The target is methylated-DNA--[protein]-cysteine S-methyltransferase from Bacillaceae.

Target sequence: MVGVMATKKRELNKRQMNSPVGPILLIASDEFLYEIIFVSSSTFNKEYYDSMNNNENNEILNESVKQLEEYFRGQRIQFDLPLKVEGTSFQKQAWQALTTIPFGHTISYQEQAQVLGDPKKARAIGGANSKNSLPIIIPCHRVIGKNGKLTGFAGGIDIKEALLKHEEKYYKNVTHP

Starting binder: SEEKIRALARELVRLFGPIGESASDILRADLGDEEARDYAEEDAVAIQIYSKDVAETTRRLLAELQ

Predicted starting complex, target first:
Amino acid sequence: MVGVMATKKRELNKRQMNSPVGPILLIASDEFLYEIIFVSSSTFNKEYYDSMNNNENNEILNESVKQLEEYFRGQRIQFDLPLKVEGTSFQKQAWQALTTIPFGHTISYQEQAQVLGDPKKARAIGGANSKNSLPIIIPCHRVIGKNGKLTGFAGGIDIKEALLKHEEKYYKNVTHP
Amino acid sequence: SEEKIRALARELVRLFGPIGESASDILRADLGDEEARDYAEEDAVAIQIYSKDVAETTRRLLAELQ
């Protein structure tokens, strides 16, 4: 016990899960979920994550997989997971604004920037959204360009479109049975 | 810690790309690109924000190195 307290390195575990949008890699400590990564993405850095340990007994990863499976089955529209969000003050403000967008809804980058008090921040908002390490749960896929363009998503346009179609399907089922 | 230093350094690397992209948009607007002109103010605001992010990240990095 004491020797573990002397190490400065936080133990992170990884877990891959299947999903309708392709394989997803989850990264967590014993206390927090840190990252969700789309493995099929052209930006996936396989070498970085290969050094992390799998741990089948990580309770954060177990619960995260459960809730993501429920989300993809249309049984969950909100997540209840302990998240560790790291970034600049502006990035955190941008990501917090994302959490106000309900399941099945979208807003523009300008509308997200208006939540921060200035629609002229829309370009910087797009930059912050592209650095969101917890997509799906922090719903950057719910923000679209003024012309309807699906840009700035870590998993690429195809995954963003799939997530939006998923939410539209289940939102309409709830409101129009 | 070394993990914190590494994370901060990586964030600095990631911040410079968007600065260059926004600056390039402003140059295109100055050279007559009508679409770039429509976004020039947003690009300038973005550069201001990214510059503050660089300064904040650098201050944190310096604190970790001391």
């Amino acid at each position: 016990m004491v020797g573990v307290m002397a190490t400065k390195k936080r133990e992170l575990n990884k877990r891959q899960m299947n999903s309708p949008v392709g394989p997803i890699l989850l990264i967590a400590s014993d206390e927090f979920l840190y990252e969700i990564i789309f493995v099929s993405s052209s930006t996936f850095n396989k070498e970085y994550y290969d050094s992390m340990n799998n741990n089948e007994n990580n309770e954060i990863l177990n619960e995260s997989v459960k809730q993501l499976e429920e989300y993809f089955r249309g049984q969950r529209i909100q997540f209840d997971l302990p998240l560790k969000v790291e970034g600049t003050s502006f990035q955190k403000q941008a990501w917090q604004a994302l959490t106000t967008i309900p399941f099945g809804h979208t807003i523009s980058y300008q509308e997200q920037a208006q939540v921060l008090g200035d629609p002229k921040k829309a370009r910087a908002i797009g930059g912050a959204n592209s650095k969101n390490s917890l997509p799906i749960i922090i719903p950057c896929h719910r923000v679209i360009g003024k012309n309807g363009k699906l840009t700035g998503f870590a998993g690429g346009i195809d995954i963003k479109e799939a997530l939006l179609k998923h939410e539209e399907k289940y939102y309409k089922n709830v409101t129009h049975p | 810690s070394e993990e914190k230093i590494r994370a901060l350094a990586r964030e600095l690397v990631r911040l410079f790309g968007p600065i260059g992209e926004s600056a390039s948009d402003i140059l295109r607007a100055d050279l007559g690109d009508e679409e770039a002109r429509d976004y020039a103010e947003e690009d300038a605001v973005a550069i201001q924000i990214y510059s503050k992010d660089v300064a904040e990240t650098t201050r944190r990095l310096l604190a970790e190195l001391q």

Every structure and every effect on binding described here is a computer prediction, not a measurement.

## Variant 1

What happens on changing binder glutamate 3 to leucine and glutamate 41 to valine?

Result: The variant underperforms the starting design in silico and has no reliable pose. Glu3 forms a salt bridge with target Arg10, and Glu41 rests against target Lys120. Hydrophobic replacements remove negative charge beside both basic residues, which may explain the setback. The starting design stays.

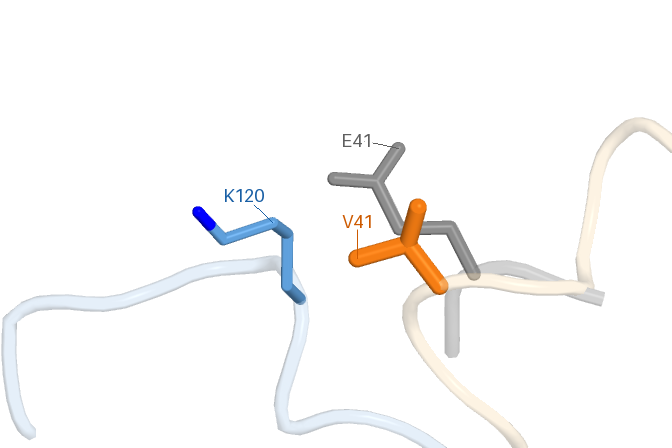
Glutamate 41 to valine beside target Lys120, with the old side chain gray, the new one orange and target residues blue. Here and below, any dashes link polar atoms that lie close in one sampled model; some don't hold up in repeat predictions, and the text doesn't count them.

## Variant 2

How does the binder fare with arginine 14 to tryptophan and aspartate 43 to serine?

Result: It comes out far ahead in the prediction, and both edits are kept. Arg14 only grazes target Lys131, whereas Trp14 lies against both Lys131 and Gly127. A flat ring plausibly suits the surface a glycine leaves open, and brings no positive charge near the lysine.

Ser43 replaces a salt bridge to target Arg123 with a hydrogen bond. Binder Ser22 also gains a hydrogen bond to Arg123, and binder Glu11 a salt bridge to Lys131. Neither edit can be credited alone.

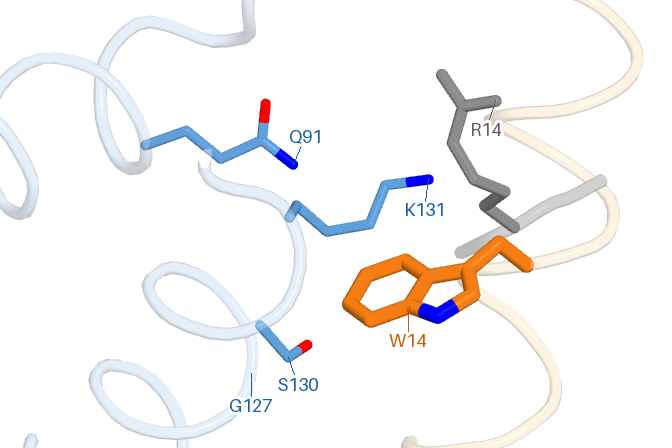
Arginine 14 to tryptophan, with target Gln91, Gly127, Ser130 and Lys131.

## Variant 3

What follows from glutamate 11 to tyrosine and serine 22 to glutamine?

Result: This pair underperforms the best design so far by a wide margin in silico, and its placement is uncertain. Binder Glu11 hydrogen-bonds to target Gln91 and pairs with Lys131, while binder Ser22 hydrogen-bonds to target Arg123. Bulkier side chains may fit these spots poorly.

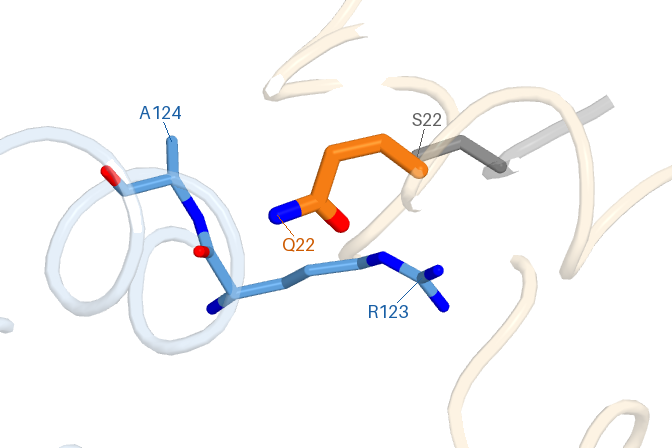
Serine 22 to glutamine, laid onto the earlier pose, with target Arg123 and Ala124.

## Variant 4

What is the effect of tryptophan 14 to arginine with serine 22 to glutamate?

Result: The prediction puts it far behind. Arg14 still touches target Lys131, but loses Gly127 and brings like charges together. Binder Glu22 packs and forms a salt bridge with target Arg123, which gains contact with binder Glu42 and loses it with binder Ala46. The new charge pair evidently does not make up for the other changes.

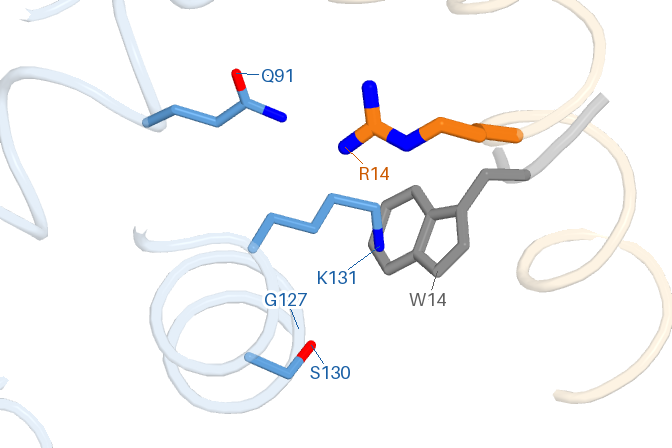
Tryptophan 14 to arginine, with target Gln91, Gly127, Ser130 and Lys131.

## Variant 5

Where do tryptophan 14 to phenylalanine and tyrosine 50 to isoleucine leave the design?

Result: They leave it far behind in the prediction. Phe14 keeps target Lys131 but no longer covers Gly127. Binder Tyr50 brushes target Arg123, Ala124 and Gly127, while Ile50 makes no lasting contact. Both replacements are smaller, so lost coverage of this target helix is a likely cause.

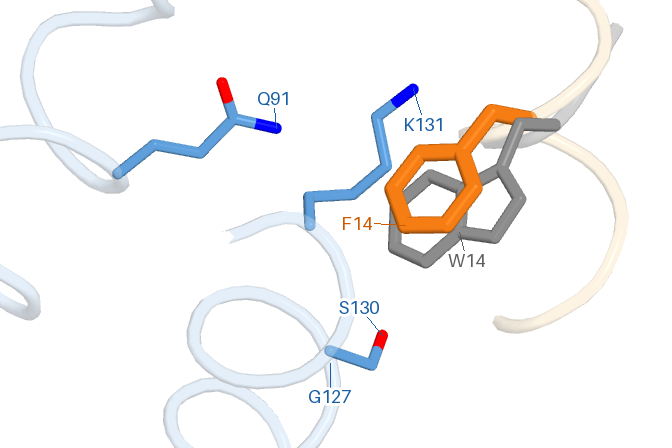
Tryptophan 14 to phenylalanine, with target Gln91, Gly127, Ser130 and Lys131.

## Variant 6

How about serine 22 to lysine and glutamate 41 to arginine?

Result: The variant heavily underperforms in silico, without a dependable pose. Binder Ser22 hydrogen-bonds to target Arg123, and binder Glu41 lies against target Lys120. Each edit places a positive charge where it would face another, so repulsion is a reasonable inference.

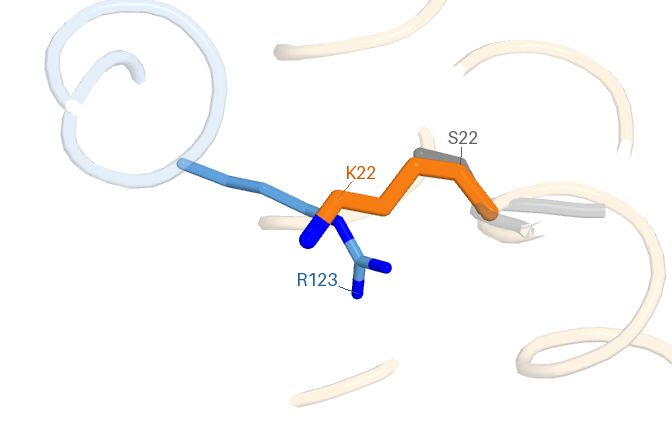
Serine 22 to lysine, laid onto the earlier pose, with target Arg123.

## Variant 7

What comes of glutamate 11 to arginine, valine 45 to methionine and glutamate 56 to aspartate?

Result: Together they come out far behind in the prediction, and the docking is unresolved. Arg11 reverses a charge that pairs with target Lys131. Met45 lengthens a side chain nestled against target Lys120 and Lys121. Asp56 may be too short to copy Glu56, which rests on target Thr88 and hydrogen-bonds to the backbone and side chain of Ser89. Any of these could be responsible.

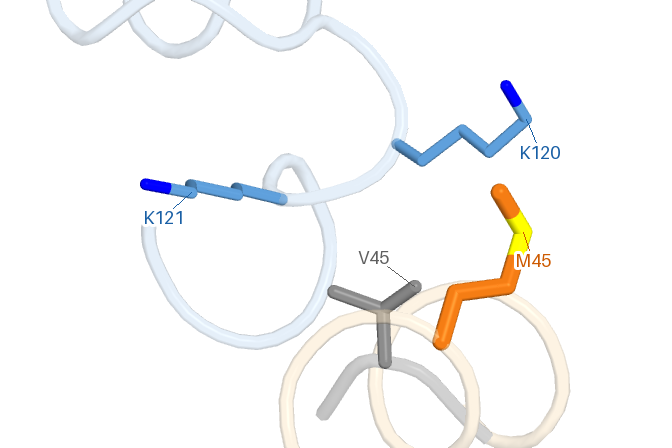
Valine 45 to methionine, laid onto the earlier pose, with target Lys120 and Lys121.

## Variant 8

What do valine 13 to isoleucine and arginine 60 to lysine do?

Result: This variant outperforms the best design so far in silico, and both edits carry forward. Binder position 13 has no consistent target contact with either residue. Arg60 hydrogen-bonds to the backbone of target Gly87 but sits near the like charge of target Lys92, whereas Lys60 only skims Gly87 and Thr88. Eased repulsion or better packing within the binder could contribute, but the contacts do not settle it.

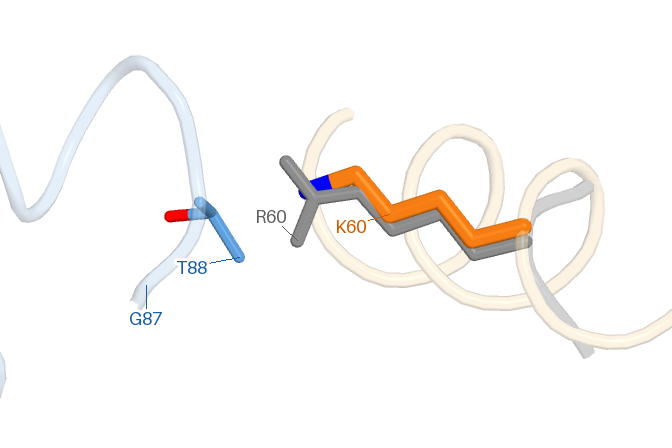
Arginine 60 to lysine, with target Gly87 and Thr88.

## Variant 9

What is the outcome of aspartate 38 to asparagine and glutamine 48 to glutamate?

Result: The prediction is about level, and the edits are not adopted. Neither binder position engages the target steadily, before or after, and the net charge is unchanged, which fits the lack of effect.

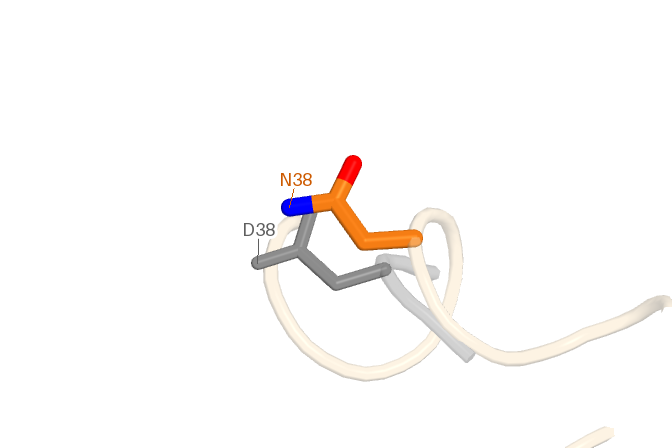
Aspartate 38 to asparagine, with no target residue near enough to draw.

## Variant 10

How does the design respond to tyrosine 50 to arginine, aspartate 53 to glycine and glutamate 56 to asparagine?

Result: It falls far behind in the prediction, with no trustworthy pose. Arg50 puts positive charge where tyrosine brushes target Arg123. Gly53 removes a side chain that packs and hydrogen-bonds with target Thr88, and glycine tends to loosen helices. Asn56 shortens and neutralizes the partner of target Ser89. The individual costs cannot be separated.

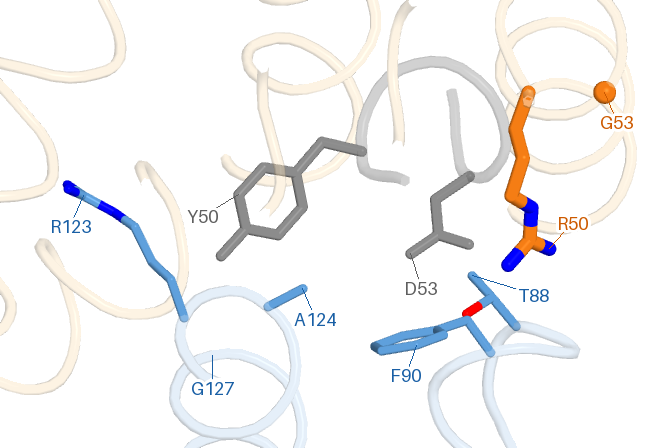
Tyrosine 50 to arginine and aspartate 53 to glycine, laid onto the earlier pose, with target Thr88, Phe90, Arg123, Ala124 and Gly127.

## Variant 11

What happens with glutamate 11 to methionine, proline 18 to glutamine and aspartate 38 to asparagine?

Result: The variant comes out ahead in the prediction, and all three edits join the best design so far. Binder Met11 gives up the hydrogen bond to target Gln91 and the salt bridge to Lys131, and instead packs against that lysine, whose long carbon chain can suit a flexible nonpolar partner.

Binder positions 18 and 38 have no regular target contact before or after. Removing a proline may steady the first helix, so the gain need not come from Met11.

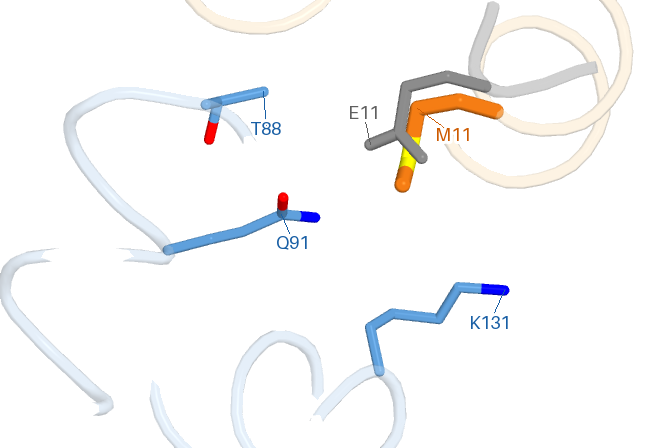
Glutamate 11 to methionine, with target Thr88, Gln91 and Lys131.

## Variant 12

What results from aspartate 53 to methionine and glutamate 56 to glutamine?

Result: In silico the pair underperforms severely, and no convincing pose emerges. Met53 cannot reproduce the aspartate's hydrogen bond to target Thr88. Gln56 keeps the glutamate's length but turns an acceptor oxygen into a donor group, which may disturb bonding to target Ser89. This stretch of the target appears to favor carboxylates.

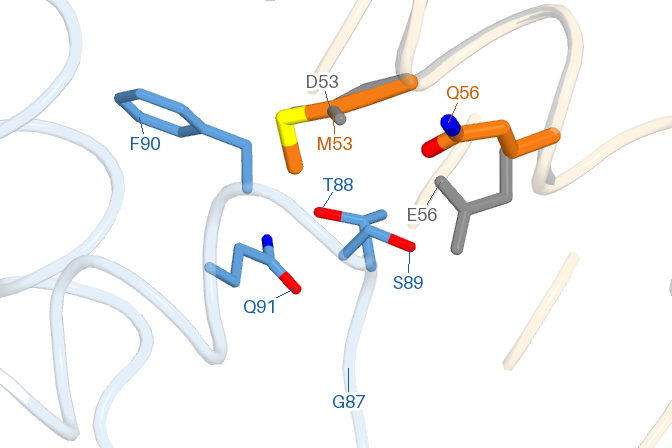
Aspartate 53 to methionine and glutamate 56 to glutamine, laid onto the earlier pose, with target Gly87, Thr88, Ser89, Phe90 and Gln91.

## Variant 13

How do serine 22 to aspartate and isoleucine 49 to threonine compare?

Result: They come out far behind in the prediction, leaving the binding mode unclear. Binder Ile49 packs against target Phe90, Lys121 and Ala124, a largely nonpolar surface that a smaller, polar threonine would probably fill poorly. Asp22 could in principle pair with target Arg123, but like Glu22 it may upset the arrangement that serine supports.

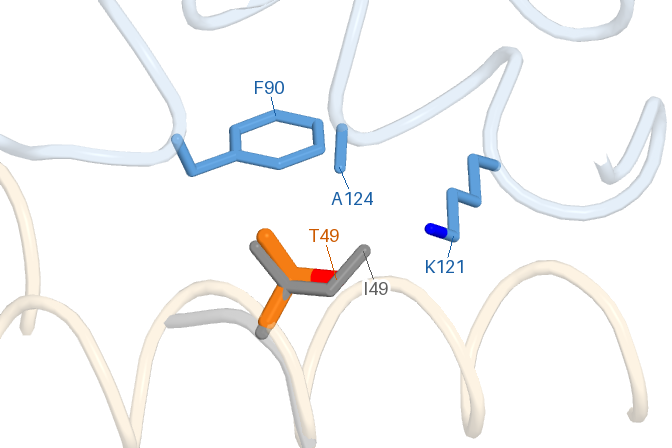
Isoleucine 49 to threonine, laid onto the earlier pose, with target Phe90, Lys121 and Ala124.

## Variant 14

What about glutamate 41 to glutamine, alanine 46 to glycine and lysine 60 to histidine?

Result: This combination greatly underperforms in silico and cannot be placed with confidence. In the best design so far, Glu41 forms a salt bridge with target Lys120, Ala46 sits against target Arg123 and Ala124, and Lys60 hydrogen-bonds to the backbone of target Gly87. The edits remove a charge, a methyl group and some reach, respectively, and each might matter.

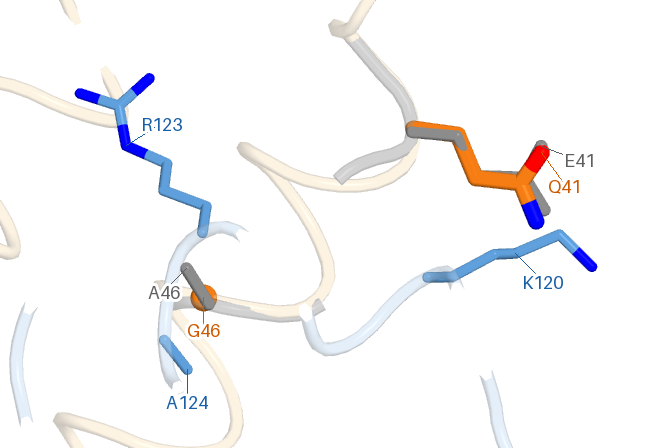
Alanine 46 to glycine and glutamate 41 to glutamine, laid onto the earlier pose, with target Lys120, Arg123 and Ala124.

## Variant 15

What is the effect of glutamate 21 to asparagine and lysine 60 to arginine?

Result: The variant roughly ties in silico and is not kept. Either residue at binder position 21 only grazes target Arg123. Arg60 makes the same hydrogen bond to target Gly87 as lysine, though binder Glu56 stops packing on target Ser89. Either long basic residue seems to serve, which cautions against crediting Lys60 for the gain in variant 8.

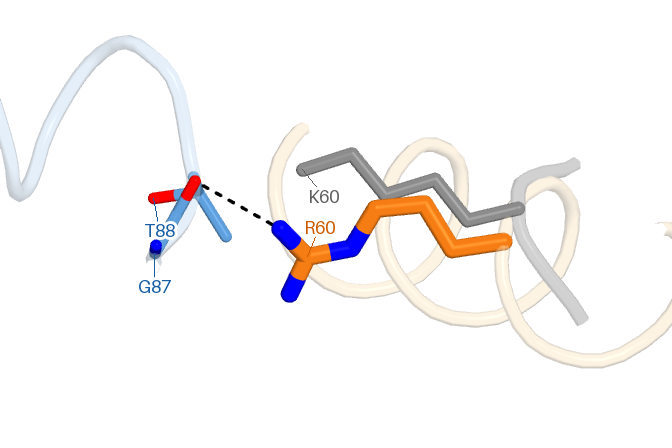
Lysine 60 to arginine, with target Gly87 and Thr88.

## Variant 16

What follows from tryptophan 14 to arginine and serine 43 to aspartate?

Result: Restoring these starting residues puts the design behind in the prediction. Arg14 loses target Gly127 and brings its charge close to Lys131, on which binder Met11 no longer packs. Asp43 regains the salt bridge to target Arg123, which now touches binder Tyr39 and Glu42 but loses Ser22 and Ala46. This supports the pair from variant 2, still without separating the two edits.

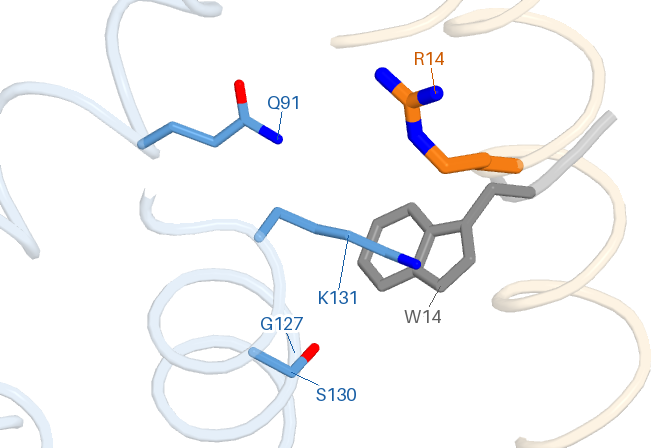
Tryptophan 14 to arginine, with target Gln91, Gly127, Ser130 and Lys131.

## Variant 17

How does the binder do with aspartate 25 to tyrosine and glutamate 56 to serine?

Result: It underperforms by a large margin in silico, with no settled pose. Tyr25 cannot keep the salt bridge to target Arg123, and Ser56 is probably too short to reach target Thr88 and Ser89 as glutamate does. Both ends of the interface may be loosened at once.

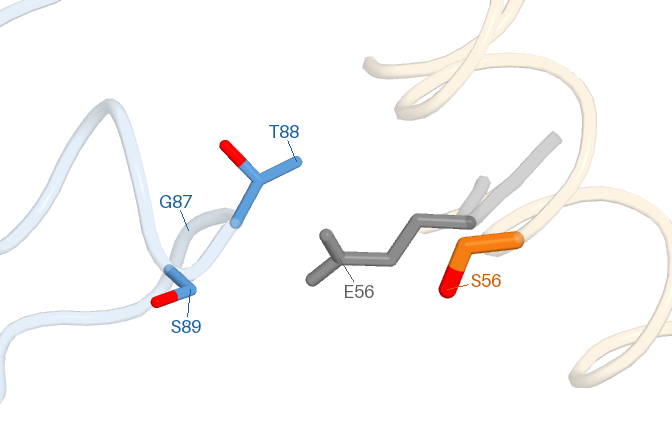
Glutamate 56 to serine, laid onto the earlier pose, with target Gly87, Thr88 and Ser89.

## Variant 18

What comes of glutamate 3 to arginine and tyrosine 50 to glutamate?

Result: The prediction places it far behind. Binder Glu3 has no stable target contact in the best design so far, while Arg3 packs on target Tyr34 and pairs with target Glu86. Glu50 trades the tyrosine's packing on target Ala124 for a salt bridge to target Lys131. These new partners suggest that the binder shifts into a less favorable pose.

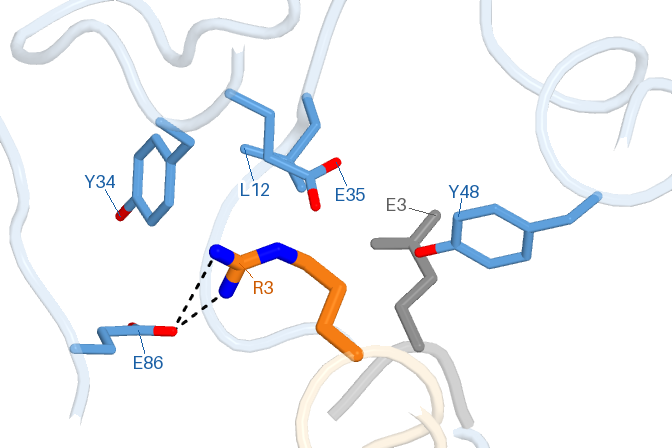
Glutamate 3 to arginine, with the old binder laid onto the new pose, and target Leu12, Tyr34, Glu35, Tyr48 and Glu86.

## What the predictions favor

The best design overall is variant 11, which includes the edits from variants 2 and 8. It far outperforms the starting design in silico, and its interface is predicted with confidence.

Final binder: SEEKIRALARMLIWLFGQIGESASDILRADLGDEEARNYAEESAVAIQIYSKDVAETTRKLLAELQ

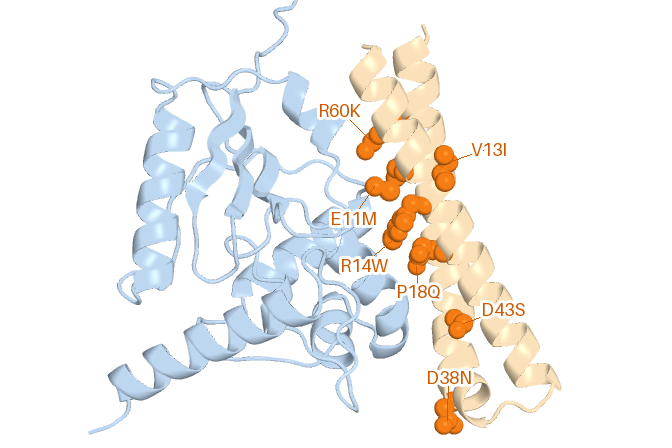
The final complex, with the target pale blue, the binder pale orange and side chains that differ from the start as orange spheres.

Because the edits come in groups, preferences at single positions are inferences. Along the target helix spanning Lys120 to Lys131, the predictions favor nonpolar packing. Binder Trp14 covers Gly127 and Lys131, with Met11 also against that lysine. Compact Val45 and Ala46, hydrophobic Ile49 and aromatic Tyr50 fit the surface formed by target Phe90, Lys120, Lys121, Arg123 and Ala124.

The favored polar contacts are specific. Target Arg123 takes small hydroxyl side chains at binder positions 22 and 43 alongside the salt bridge from Asp25, and target Lys120 takes Glu41 and Glu42. Target Gly87 to Ser89 is held by binder Asp53, Glu56 and a lysine or arginine at position 60.

The predictions argue against positive charge facing the target's basic helix, smaller side chains at binder positions 14, 46, 49 and 50, larger ones at 22, and replacing the carboxylates at 25, 41, 53 and 56. A new salt bridge is no assurance of better predicted binding here, since variants that gain one while losing packing come out behind.